Biochemist: What surface of the target, the endoribonuclease HigB from Cyanophyceae, does this 83-residue minibinder cover?

The target sequence is: MIQTFKSKALQNLFRENFNKGVPANLEKKIRIRLEVIDSALIVDDIRLPGYDLHELKGDRKGTWSIKVSGTWRITFKFEDGDAYDVNLEDYH

The starting binder is: SPEARRALVELLRRESGDSERAIQFLADELADSLPELVAASGGDPEEVTRAMIEEVREKLRKSGAPAVEVAAEIMSRAAEAAQ

This is the structural model for those sequences.
């Protein structure tokens, strides 16, 4: 289950069903990806087509990334079926 | 289609253990994917709809897969077909 968000915009979207600060064209893709993260028991449950699930390197080791669209990513930490620090990032 | 959405809600209620919020969201998103699936196949909308609902039912029953994973896979397939 998702326990914490780093992004207030994602917290509003997932917890309050309210879009403030998420690009409108990404909203549906983000909503389903948040539901997948929330339901996952192991991180490999998030390895769906087009998600490009991978662990980040270096000082971000322990953080996972999935693709939303273009350069946009959702990042999170995952431990014992729970997700933490769920964030929306744009990788320019 | 309102009929497809209602059929998906009923199927998810019966076959998944998800919350009502999740069921409503997943049914809406699956139903919203149907136009892209129809366009990609060139098939009859009613038959494409029935085939999608049957795929959801089979995957929920046979594999015990979470409804969100089943839905996300279908939606990813529909989105890729629309490119």

Structural biologist: The site is mostly helical, running from target K28 to D45, with a neighboring loop at L48 to Y51. All structures and outcomes here come from computation, with no measurement behind them.

Biochemist: Round one is V68F, in binder helix 4. What does the valine touch?

Structural biologist: That is unknown, since the starting binder has no reliable placement. The mutation is computed to be unfavorable. The variant's placement is uncertain too, so contacts can't explain it, and the start remains the parent sequence.

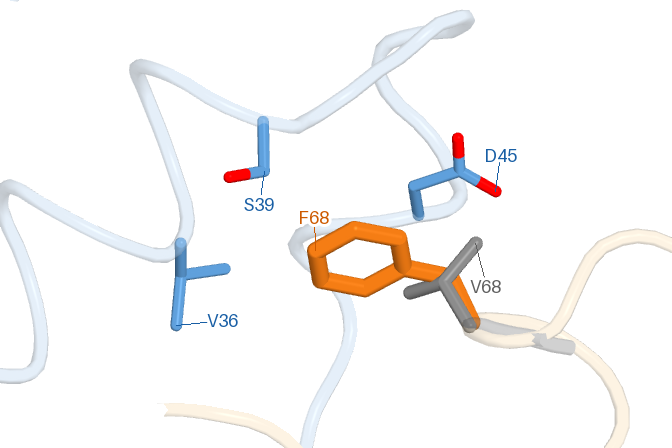
V68F near target V36, S39 and D45, with the old binder laid onto the new pose (old side chain gray, new orange, target residues blue). Each close-up shows one of several predicted models, with close polar atoms joined by dashes; some don't hold up in repeat predictions, and the text doesn't count them.

Biochemist: What about E69F, next door?

Structural biologist: E69 likewise has no contacts to trust. This variant is predicted to bind far better and becomes the parent sequence. F69 rests against target V36, S39, A40 and D45. It probably covers a partly nonpolar patch while removing a negative charge near D45.

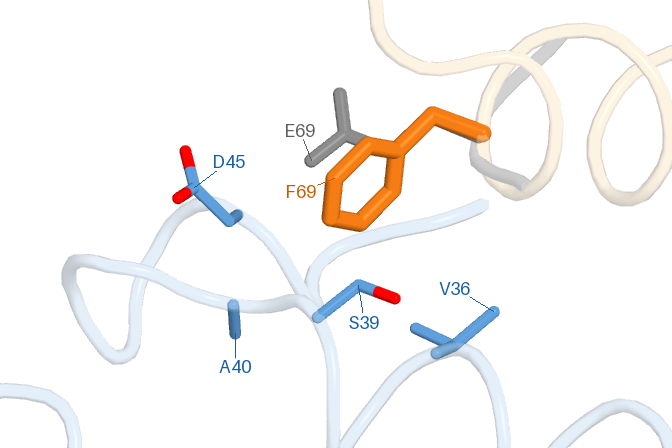
E69F with target V36, S39, A40 and D45.

Biochemist: With F69 in place, how does V68W fare?

Structural biologist: V68 sits against target E35 and V36. Computed binding goes down sharply, so valine stays. W68 meets target I32 and E35, while binder F25 loses E35 and binder A72 loses I32. The bulky ring may wedge the helices apart.

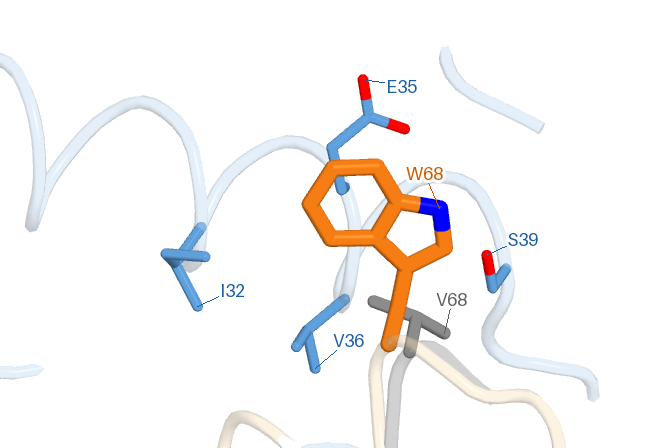
V68W with target I32, E35, V36 and S39.

Biochemist: Round four is R21H, in binder helix 2.

Structural biologist: R21 forms a salt bridge with target E35. Computed binding hardly moves, and the parent sequence stands. H21 only grazes target N17, and binder F25 loses its E35 contact, so neither link to E35 seems essential here.

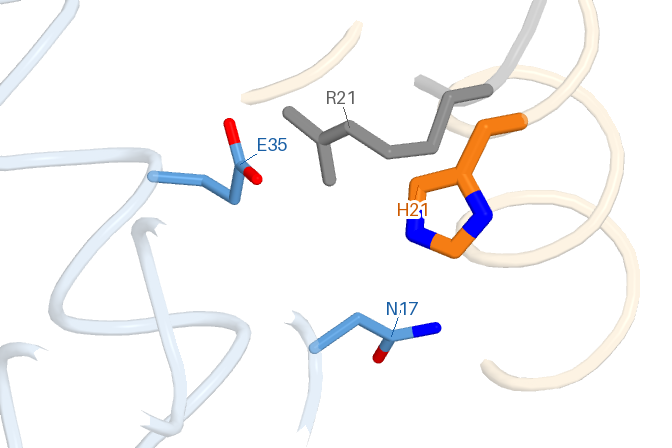
R21H with target N17 and E35.

Biochemist: And V68E together with F69E?

Structural biologist: Both old residues touch target V36, with V68 also on E35, and F69 on S39, A40 and D45. The pair is far inferior by the score and is dropped. No dependable pose remains. Glutamates plausibly suit this nonpolar, acid-flanked patch poorly, though this round can't separate their effects.

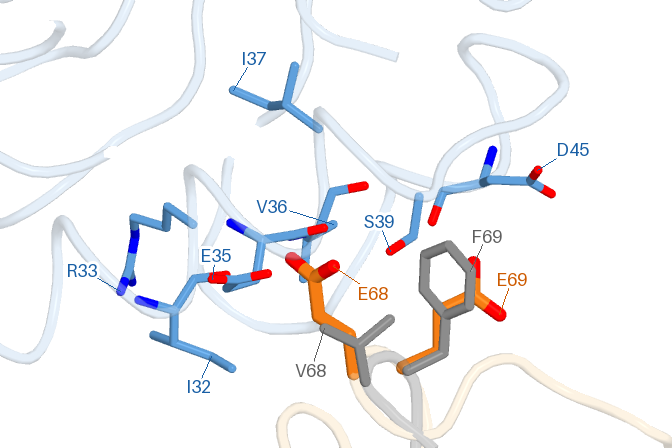
V68E and F69E laid onto the earlier pose, with target I32, R33, E35, V36, I37, S39 and D45.

Biochemist: What does E29D do in helix 2?

Structural biologist: Binder E29 lies against target K28. The variant is predicted to bind worse and is set aside. D29 scarcely reaches K28. With the charge unchanged, lost packing along the lysine is the likelier cause.

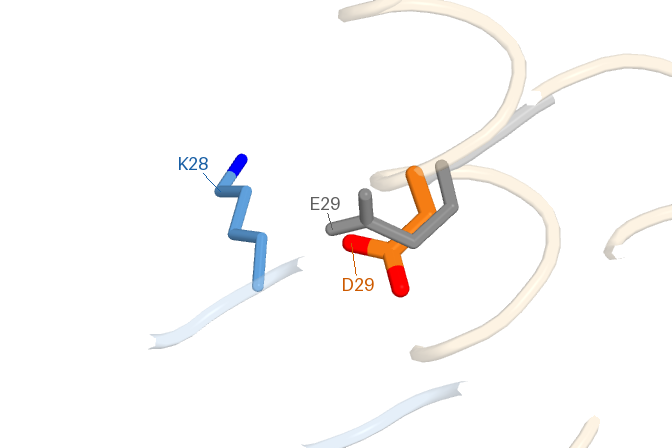
E29D with target K28.

Biochemist: Round seven is F69I.

Structural biologist: F69 covers target V36, S39, A40 and D45. The two versions are about level by the score, so F69 stays. I69 keeps only V36. Binder E80 gains target P49 and G50, while binder F25 and E29 lose target E35 and K28, respectively. Another hydrophobic residue apparently serves, with some rearrangement.

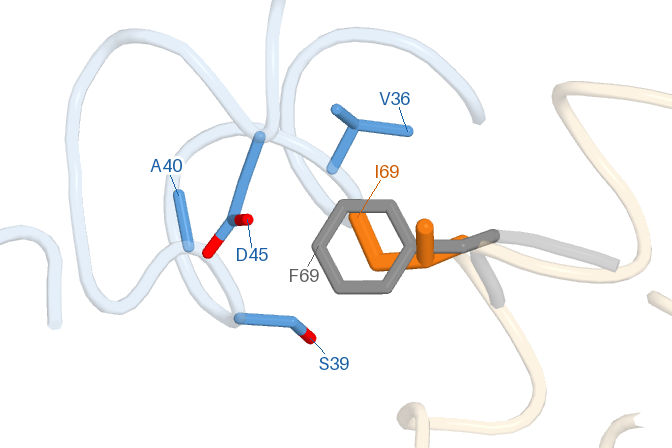
F69I with target V36, S39, A40 and D45.

Biochemist: And F69T, replacing the same ring on that patch?

Structural biologist: That is computed to be strongly unfavorable, and it isn't kept. T69 merely brushes target S39, D45 and L48. Threonine is branched like isoleucine but smaller and polar, which probably costs it the hold on V36.

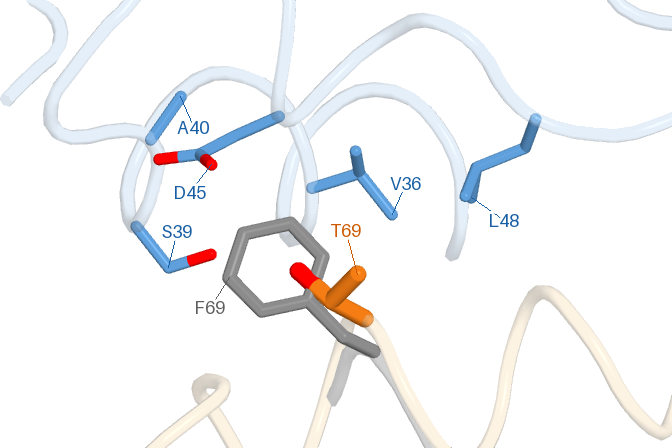
F69T with target V36, S39, A40, D45 and L48.

Biochemist: Round nine combines E29K with S76G.

Structural biologist: Binder E29 leans on target K28, while S76, in helix 4, touches target P49 and hydrogen-bonds to its backbone. Computed binding goes down steeply, and the parent sequence holds. The variant can't be placed reliably. Lysine may repel K28, and glycine gives up the hydroxyl and may loosen the helix, but either could be responsible.

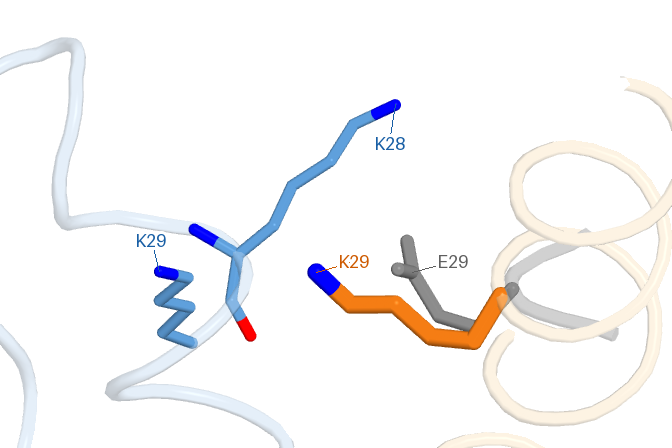
E29K laid onto the earlier pose, with target K28 and K29.

Biochemist: What about A79E, further along helix 4?

Structural biologist: A79 has no consistent partner on the target. This variant is superior by the score and becomes the parent sequence. E79 packs against target K29 and forms a salt bridge with R33, so the longer, acidic side chain seems to complement that basic patch.

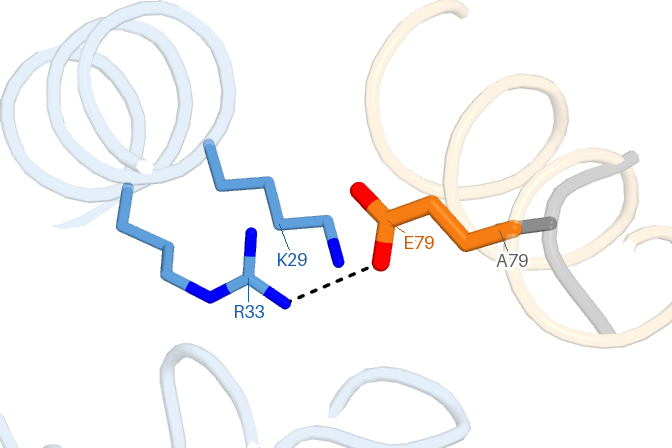
A79E with target K29 and R33.

Biochemist: Round eleven pairs A22K and E29V, both in helix 2.

Structural biologist: A22 makes no lasting contact, and E29 rests on target K28. The pair is predicted to bind far better, and both carry forward. K22 bridges to target E35, V29 stays against K28, and binder M75 gains target K29. Binder R21 loses its E35 bridge, and E79 loses its packing on target K29 and its R33 bridge. The new charge pair or valine's nonpolar surface could be helping, but neither is tested alone.

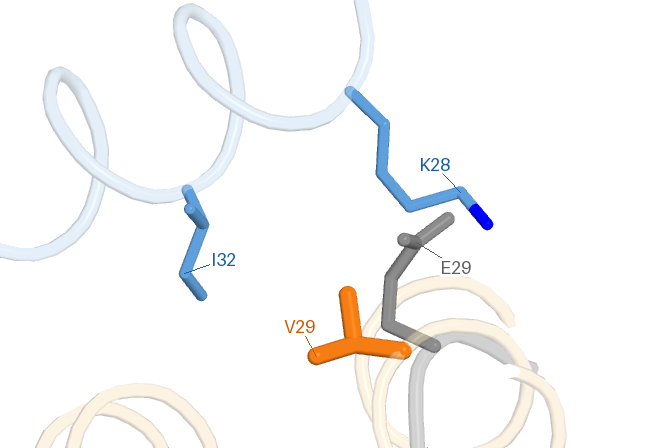
E29V with target K28 and I32.

Biochemist: What does F69E do in this parent sequence?

Structural biologist: Here F69 contacts target V36, S39 and D45. Computed binding goes down, so phenylalanine remains. E69 ends up near D45, suggesting charge repulsion on top of lost packing.

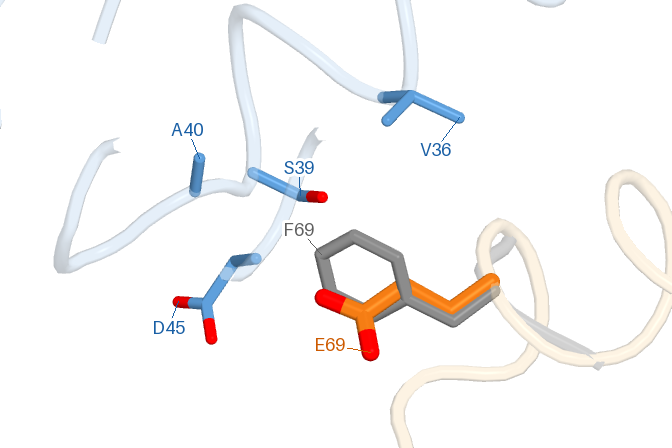
F69E with target V36, S39, A40 and D45.

Biochemist: And E80Y, in helix 4?

Structural biologist: E80 only skims target P49 and G50. Predicted binding is about the same, so E80 stays. Y80 finds no steady partner, which fits a position at the rim of the interface.

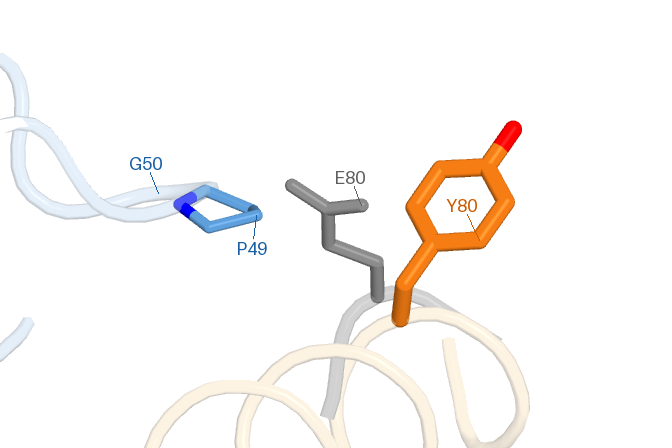
E80Y with target P49 and G50.

Biochemist: Round fourteen is A65R, in a binder loop.

Structural biologist: A65 has no regular contact with the target. The mutation is computed to be roughly neutral and is left out. R65 just reaches target L48, probably too lightly to matter.

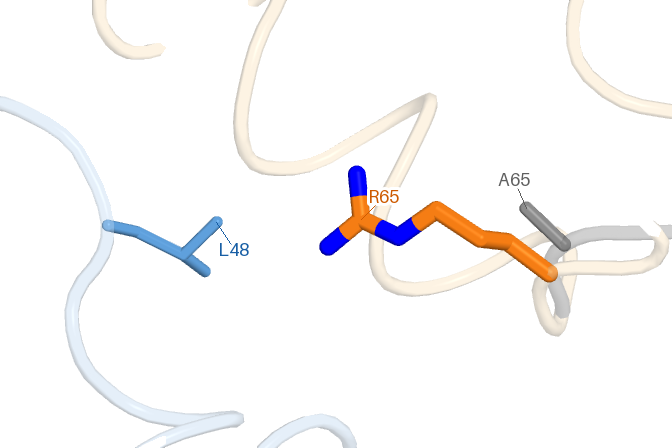
A65R with target L48.

Biochemist: How about E73L, back in helix 4?

Structural biologist: E73 has a glancing contact with target P49. The variant is comparable by the score, leaving the parent sequence as it is. L73 does settle against P49, and the contacts don't explain why that brings no gain.

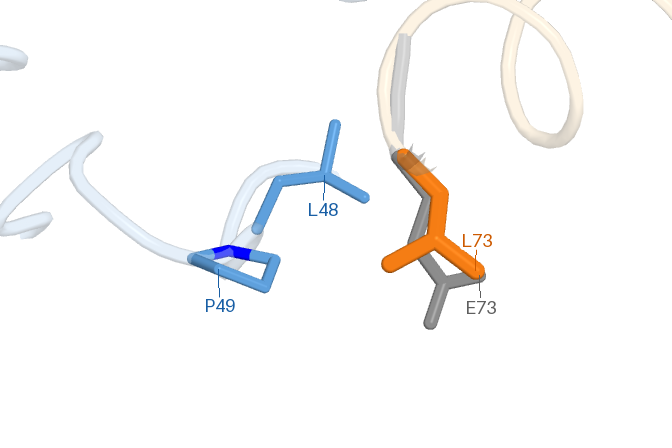
E73L with target L48 and P49.

Biochemist: And E79D with E80R?

Structural biologist: E79 now only brushes target K29 and R33, as E80 does P49 and G50. Computed binding is essentially unchanged, and neither mutation is kept. D79 forms a salt bridge with target K29, while R80 has no stable contact. The effects may be small or may cancel.

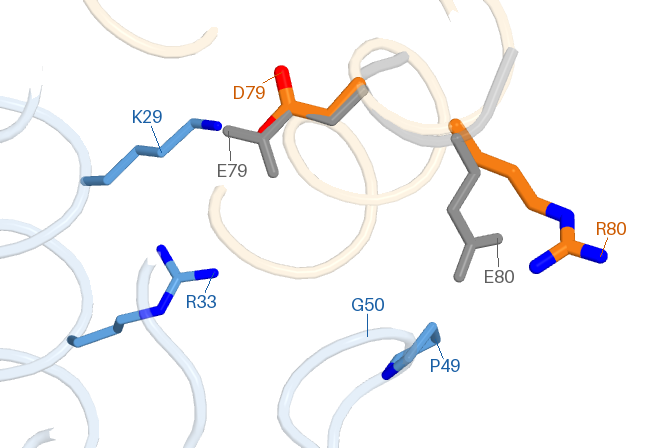
E79D and E80R with target K29, R33, P49 and G50.

Biochemist: Which design comes out best overall?

Structural biologist: The one from round eleven, carrying A22K, E29V, E69F and A79E. It is predicted to bind far better than the start, with a confidently modelled interface.

Its sequence is: SPEARRALVELLRRESGDSERKIQFLADVLADSLPELVAASGGDPEEVTRAMIEEVREKLRKSGAPAVFVAAEIMSRAEEAAQ

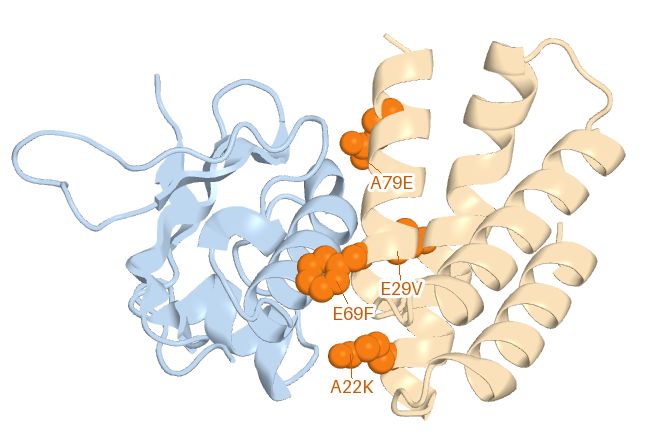
The whole final complex, with the target pale blue, the binder pale orange and side chains that differ from the start as orange spheres.

Biochemist: So what does this target want from a binder?

Structural biologist: The predictions favor a sizable hydrophobic residue at binder position 69, phenylalanine or isoleucine, against target V36, with a compact valine at 68. Along helix 4, A72 and M75 cover target I32, M75 also meets target K28 and K29, and S76 hydrogen-bonds to the P49 backbone, though none of these is varied alone.

On helix 2, they favor K22 and V29 together, facing target E35 and K28. Nearby, binder F25 lies across target R31, I32 and E35, and binder D32 forms a salt bridge with target K28. Glutamate at 79 is favored when introduced, although its salt bridge doesn't persist. The mutations tried at 21, 65, 73 and 80 make little computed difference.

The predictions disfavor bulky aromatics at 68, glutamate or threonine at 69, aspartate at 29, and the combination of E29K with S76G.